Nanobody replacements against an FHA domain protein

The surface this nanobody covers on the FHA domain protein of Butyrivibrio crossotus combines strands bearing aromatic and aliphatic side chains with loops rich in polar and charged ones. Structures and outcomes here all come from a model, and nothing is tested at the bench.

Target sequence: MDSESLNKRGYIEGIRGVYAGYIIELEQGEQLIIGSSGSEANLVIRSDNVSSMHCVITCNGIVGSYIVTDFSKEGTYLSDGTRLSYGNPAIVPANTIVYIGDIENAFKVR

Starting nanobody: QVQLVESGGGLVQAGGSLRLSCAASGFTSRIIAMYWYRQAPGKEREWVAAIPTVGDDAEYADSVKGRFTISRDNAKNTVYLQMNSLKPEDTAVYYCYVFSGRSYWGQGTQVTVSA

Folding the sequences together gives this model.
Amino acid sequence: MDSESLNKRGYIEGIRGVYAGYIIELEQGEQLIIGSSGSEANLVIRSDNVSSMHCVITCNGIVGSYIVTDFSKEGTYLSDGTRLSYGNPAIVPANTIVYIGDIENAFKVR
Amino acid sequence: QVQLVESGGGLVQAGGSLRLSCAASGFTSRIIAMYWYRQAPGKEREWVAAIPTVGDDAEYADSVKGRFTISRDNAKNTVYLQMNSLKPEDTAVYYCYVFSGRSYWGQGTQVTVSA
Repeated sequence: MDSESLNKRGYIEGIRGVYAGYIIELEQGEQLIIGSSGSEANLVIRSDNVSSMHCVITCNGIVGSYIVTDFSKEGTYLSDGTRLSYGNPAIVPANTIVYIGDIENAFKVR
Repeated sequence: QVQLVESGGGLVQAGGSLRLSCAASGFTSRIIAMYWYRQAPGKEREWVAAIPTVGDDAEYADSVKGRFTISRDNAKNTVYLQMNSLKPEDTAVYYCYVFSGRSYWGQGTQVTVSA
């Protein structure tokens, strides 16, 4: 049995926006909830282009990928041009850039 | 060994002030934001305020805007909540919260505002 909690962590790097240059650690089984309101999100981005609960990011059970689920009005976009479908979990490979609402709020899942 | 320790709660009359503190220790990753929540008897826990460790973009729930001020001391990994013009409806247990790999909650500090 793998030592899952210690070896299956995600790292989400701020590329643009208020968290640019910071690395956000994400343990397997935990949710990073991005949004404009602290009542719904645990990573707050104050922007008119970000929904109060915008998207949820978790680690996939396979190292090097993530699950991103959009709950926004403005959209969650991937660097390959994809706009994520509302409410549908998407498998997102490592090194993909995720845009929150627009290009001014960007994170790389590492 | 990760700890969030709240202090500064107590009993105060309506119109009074309290200052809460939350000291964070034992974190191996940089803390990127700190939060205050509260839970009144018989109610759901609710968000009160948030402050990123970078910039000065504090955010507040509508019910406390203009009365509460969140601030931080990054050197001490400590967040403060200055609560002014307190009302009986502010009576609650106040919790510090940090997300760093996972959610961390403090044990809470009781604030009681008497009429």

Numbering runs sequentially along each chain, without an antibody scheme. Replacements are always in the nanobody, and target residues are marked as such. Each variant is built on and compared with the current lead, initially the starting design.

What does Asp57→Ile do in CDR2?

Prediction: The variant is far less likely to bind, by the model. Asp57 hydrogen-bonds to target Arg46 through its backbone, and the variant has no reliable placement. Removing a negative charge near that arginine may be costly in this setting.

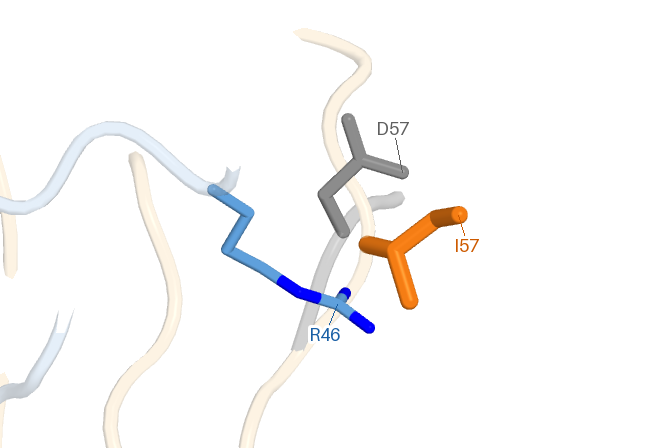
Asp57→Ile overlaid on the earlier pose near target Arg46, with the old side chain gray, the new one orange and target residues blue. Only one of the repeated predictions is pictured each time, with dashes for its possible hydrogen bonds; the text goes by what most predictions agree on, which may be fewer bonds.

How does Glu59→Asp/Tyr97→Ile fare?

Prediction: It is greatly inferior by the score. Glu59 in CDR2 lies against target Arg46, while Tyr97 in CDR3 touches and hydrogen-bonds to target Asn42. Aspartate shortens the reach and isoleucine lacks the hydroxyl, so either could explain why no convincing complex emerges.

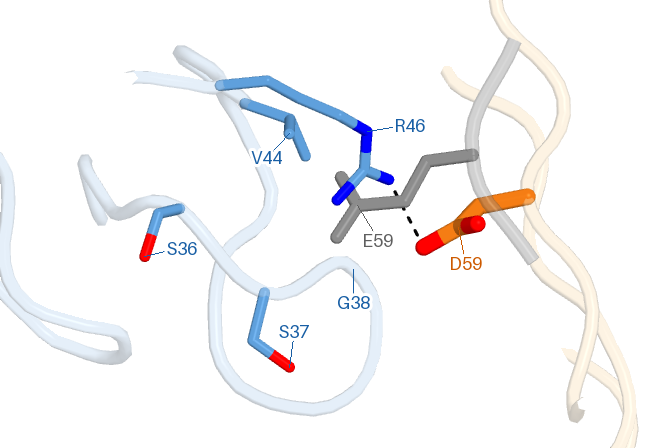
Glu59→Asp with target Ser37, Gly38 and Arg46.

What follows from Tyr35→Ser/Gly101→Ile?

Prediction: The pair is computed to be very unfavorable. Tyr35 in CDR1 hydrogen-bonds to the backbone of target Asn42 and Leu43, and Gly101 in CDR3 pairs backbone to backbone with target Glu25 and Glu27. The variant's placement is uncertain, and the two effects cannot be separated.

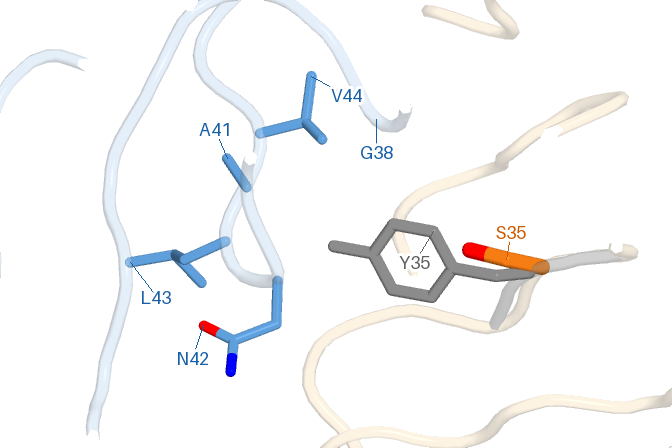
Tyr35→Ser overlaid on the earlier pose beside target Asn42, Leu43 and Val44.

And Gly101→Leu alone?

Prediction: By the model, binding is much less likely, with no dependable pose. Glycine lets main chains approach closely and adopt unusual angles, so a bulky side chain probably obstructs the pairing with target Glu25 and Glu27.

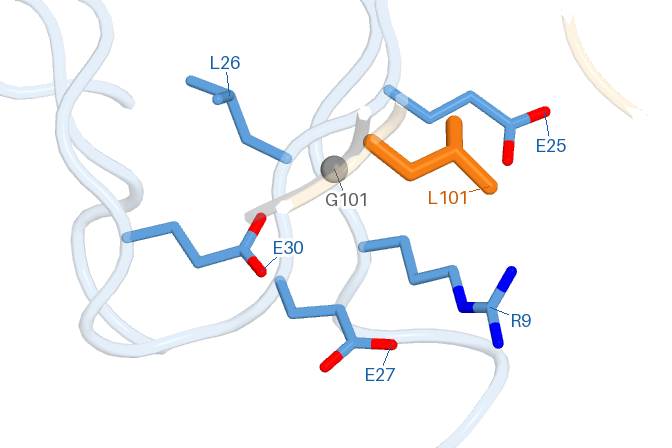
Gly101→Leu near target Glu25, Leu26 and Glu27.

What comes of Ile32→Pro/Tyr97→Leu?

Prediction: This variant is far inferior by the score. Ile32 in CDR1 nestles among target Tyr19, Tyr22, Ile24 and Leu43. Proline could distort that loop, and leucine cannot supply Tyr97's hydrogen bond to target Asn42. No trustworthy pose is available to distinguish these explanations.

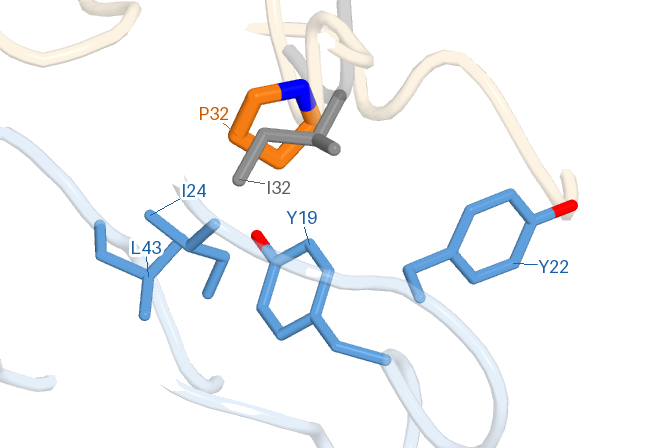
Ile32→Pro overlaid on the earlier pose among target Tyr19, Tyr22, Ile24 and Leu43.

What is the effect of Ala33→Ser in CDR1?

Prediction: It is computed to be favorable and becomes the current lead. Both side chains only graze target Tyr19, so the benefit seems indirect. Tyr35 gains a hydrogen bond to the backbone of target Ala41 and Glu59 one to target Ser37, while Tyr37 and Ala58 lose bonds to target Gly38 and Arg46, respectively.

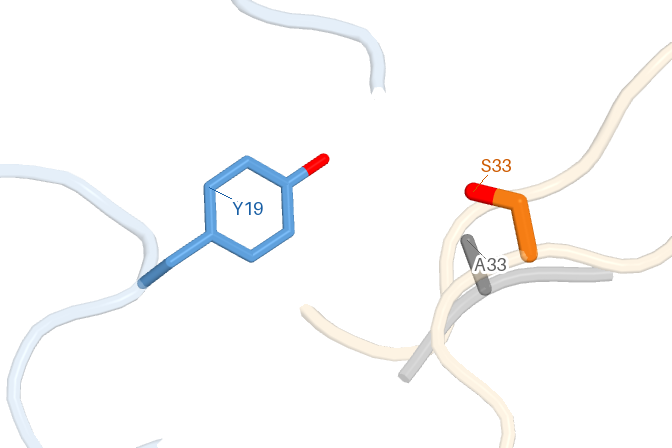
Ala33→Ser beside target Tyr19.

How does Gly55→Asp in CDR2 compare?

Prediction: The variant is more likely to bind, by the model, and is carried forward. Neither residue keeps steady contact with the target, leaving the cause unclear. Elsewhere, Ser103 gains hydrogen bonds to target Glu30 and Ser29 lets go of target Glu25.

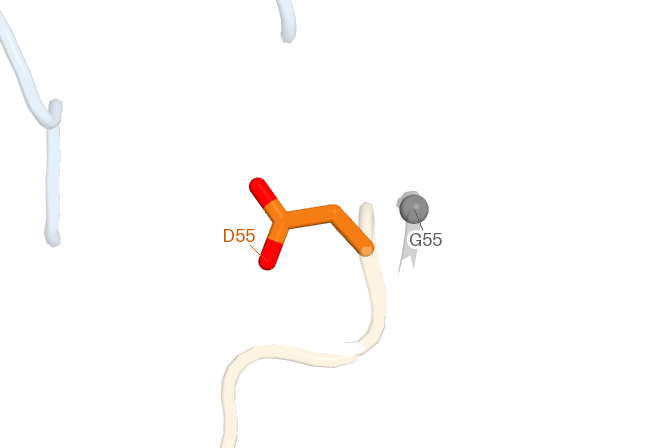
Gly55→Asp, with no target residue near enough to draw.

What happens with Ser33→Thr/Asp57→Glu?

Prediction: The result is much inferior by the score. Thr33 brushes target Tyr19, Asn42 and Val44, where serine brushes only Asn42. Glu57 still rests against target Arg46 but lacks aspartate's backbone hydrogen bond, and Ser103 loses its bonds to target Glu30. The added bulk may shift the fit, though neither replacement is isolated.

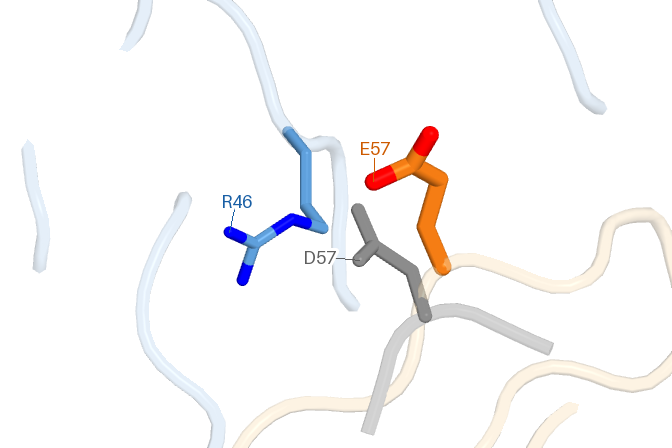
Asp57→Glu beside target Arg46.

What does Gly101→Leu do on the current lead?

Prediction: It is again computed to be strongly unfavorable, with no settled placement. Gly101 here pairs with the backbone of target Glu27, and this close approach apparently leaves no room for leucine.

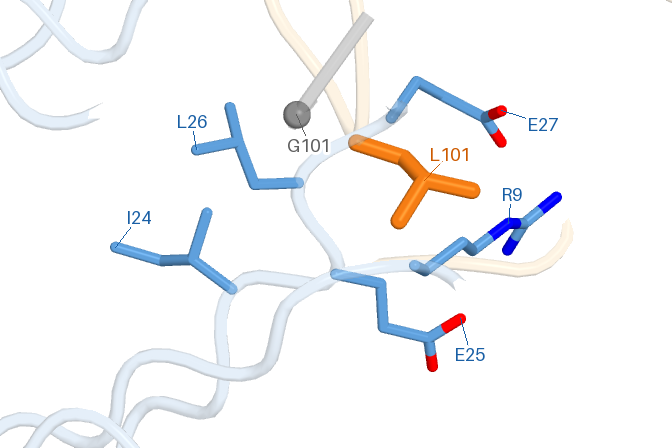
Gly101→Leu overlaid on the earlier pose near target Glu25, Leu26 and Glu27.

What about Phe99→Leu in CDR3?

Prediction: The model finds binding far less likely and offers no reliable pose. Phe99 lies against target Leu32 and Asn42. Leucine is also hydrophobic, but probably covers too little of this patch to replace a broad, flat ring.

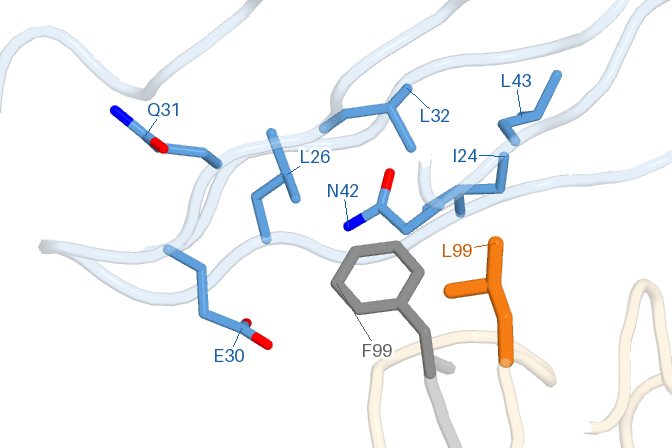
Phe99→Leu with target Leu26, Leu32 and Asn42.

Where does Arg30→Asn in CDR1 leave the design?

Prediction: It is about level by the score, and Arg30 stays. Both residues rest on target Tyr22. Asparagine trades arginine's hydrogen bond to that tyrosine for one to the backbone of target Ile23, suggesting that positive charge is dispensable here.

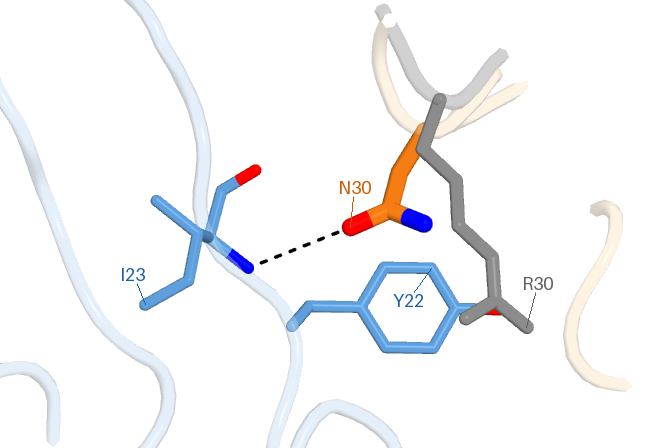
Arg30→Asn with target Tyr22 and Ile23.

How does Pro52→Ala/Phe99→Trp turn out?

Prediction: The variant is superior by the score and becomes the current lead. Trp99 keeps phenylalanine's contacts with target Leu32 and Asn42 and adds target Ile24 and Leu26. In CDR2, Pro52 skims target Tyr19, Val44 and Arg46, and alanine skims only Tyr19. Ser33 gains a hydrogen bond to the backbone of target Asn42, and Ser29 regains its bond to target Glu25. The larger ring plausibly fills the hydrophobic patch better, but Ala52 may contribute too.

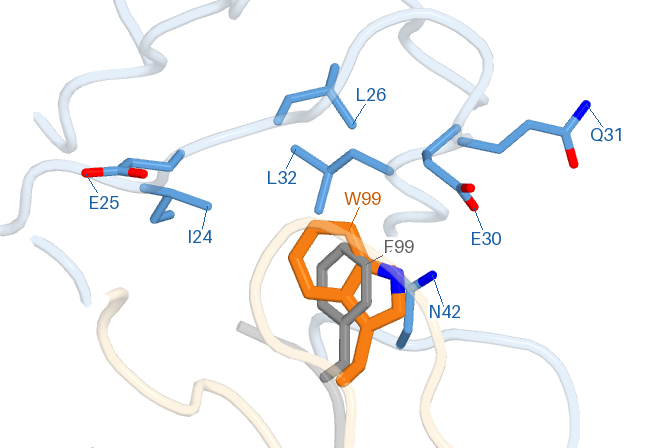
Phe99→Trp among target Ile24, Leu26, Leu32 and Asn42.

What results from Tyr35→Thr/Asp57→Ile?

Prediction: Together they are computed to be favorable, and both are kept. Thr35 gives up tyrosine's contacts with target Gly38 and Ala41, while framework Trp47 gains a hydrogen bond to the backbone of target Gly38. Ile57 exchanges aspartate's salt bridge to target Arg46 for packing and a backbone hydrogen bond, and Asp55 takes up a salt bridge with that arginine. This substitute charge, absent from the starting design, may explain why isoleucine is now accommodated, although other positions also differ.

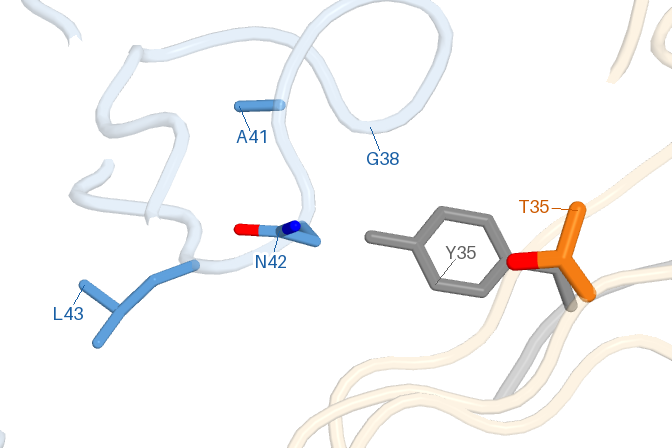
Tyr35→Thr near target Gly38, Ala41, Asn42 and Leu43.

What if Asp55→Gly restores the original residue?

Prediction: Binding becomes much less likely, by the model. Glycine cannot form the salt bridge to target Arg46, and Ile57's backbone hydrogen bond and Glu59's salt bridge to that arginine vanish too. Asp55 appears to hold this group of contacts together.

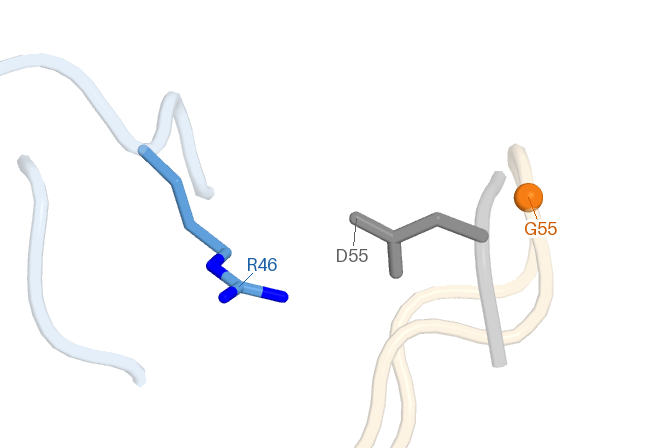
Asp55→Gly beside target Arg46.

How is Val54→Tyr/Glu59→Tyr in CDR2 judged?

Prediction: It is far inferior by the score. Val54 fits against target Val18, Tyr19 and Tyr22, and Glu59 engages target Ser37, Gly38 and Arg46. The variant adopts a different pose, with Tyr54 making no lasting contact and Tyr59 lying on target Tyr86. Crowding, lost charge or both could be responsible.

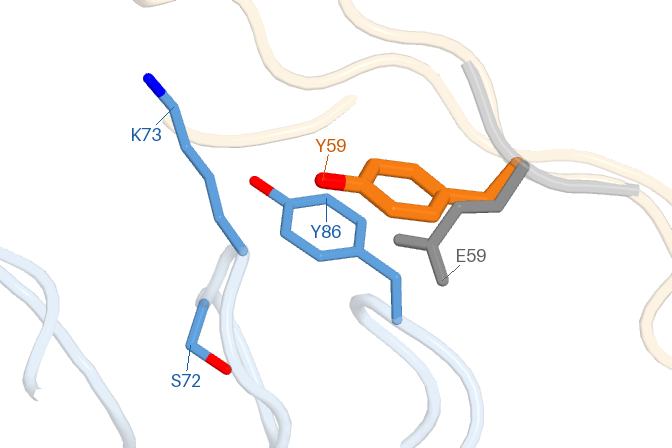
Glu59→Tyr near target Ser72, Lys73 and Tyr86, with the old binder overlaid on the new pose.

What does Ala50→Gly/Ser100→Gln bring?

Prediction: This pair is computed to be highly unfavorable. Glycine loses the faint touch of CDR2's Ala50 on target Gly38, while CDR3's Gln100, like serine, hardly meets target Glu25. These small differences explain little, but Ser29, Ile32 and Ser33 lose contacts with target Glu25, Leu43 and Asn42, respectively, hinting at a shift in CDR1.

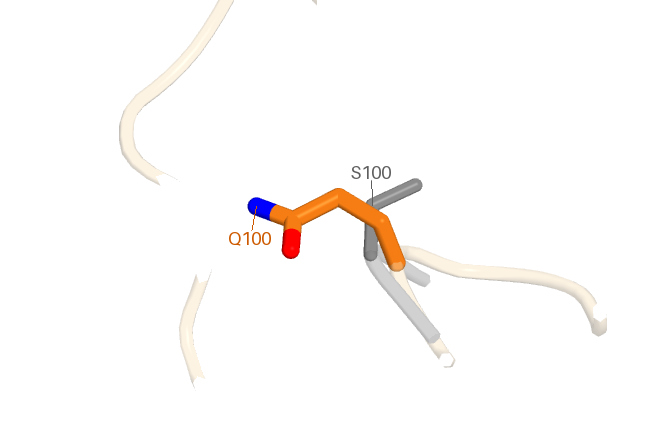
Ser100→Gln, with no target residue within drawing range.

What is the outcome of Val54→Ile/Ser100→Gln?

Prediction: The variant is far less likely to bind, by the model. Ile54 retains valine's contacts with target Val18, Tyr19 and Tyr22, and Gln100 remains marginal. Ser29 and Ser33 again lose their hydrogen bonds, and Trp99 loses one to target Glu30. The repeated losses cast suspicion on Gln100, though it is never tried alone.

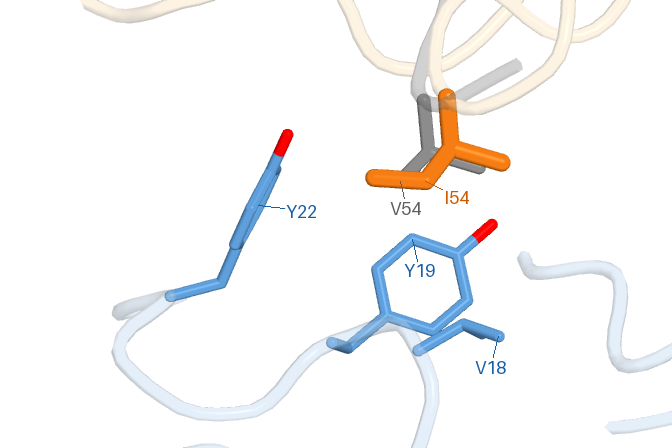
Val54→Ile against target Val18, Tyr19 and Tyr22.

The best design overall carries Ala33→Ser/Tyr35→Thr/Pro52→Ala/Gly55→Asp/Asp57→Ile/Phe99→Trp. It is far superior to the start by the score, and its interface is modelled with confidence.

Final nanobody: QVQLVESGGGLVQAGGSLRLSCAASGFTSRIISMTWYRQAPGKEREWVAAIATVDDIAEYADSVKGRFTISRDNAKNTVYLQMNSLKPEDTAVYYCYVWSGRSYWGQGTQVTVSA

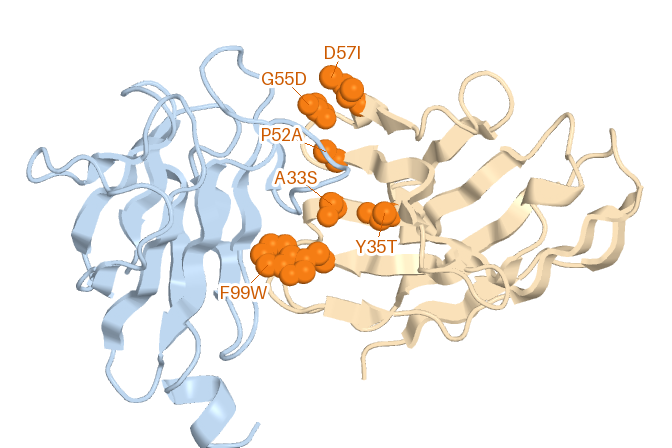
The final complex, with the target pale blue, the binder pale orange and side chains differing from the start as orange spheres.

Against this target, the predictions favor a large aromatic at binder position 99, covering target Ile24, Leu26, Leu32 and Asn42, and glycine at 101 for backbone pairing with target Glu27. Around target Arg46, they favor acidic residues at 55 and 59, with Ile57 packing between them. Compact hydrophobic Ile32 and Val54 suit the patch around target Tyr22, and Trp47 covers target Gly38 and Ser39. Small polar Ser29, Ser33 and Ser103 supply hydrogen bonds to target Glu25, Asn42 and Glu30, while position 30 accepts arginine or asparagine.

The predictions argue most clearly against leucine at 99 or 101, and against isoleucine at 57 without an acid at 55. Glutamine at 100, proline at 32, tyrosine at 54 and replacements for Glu59 or Tyr97 also warrant caution, although each fares poorly only alongside another replacement.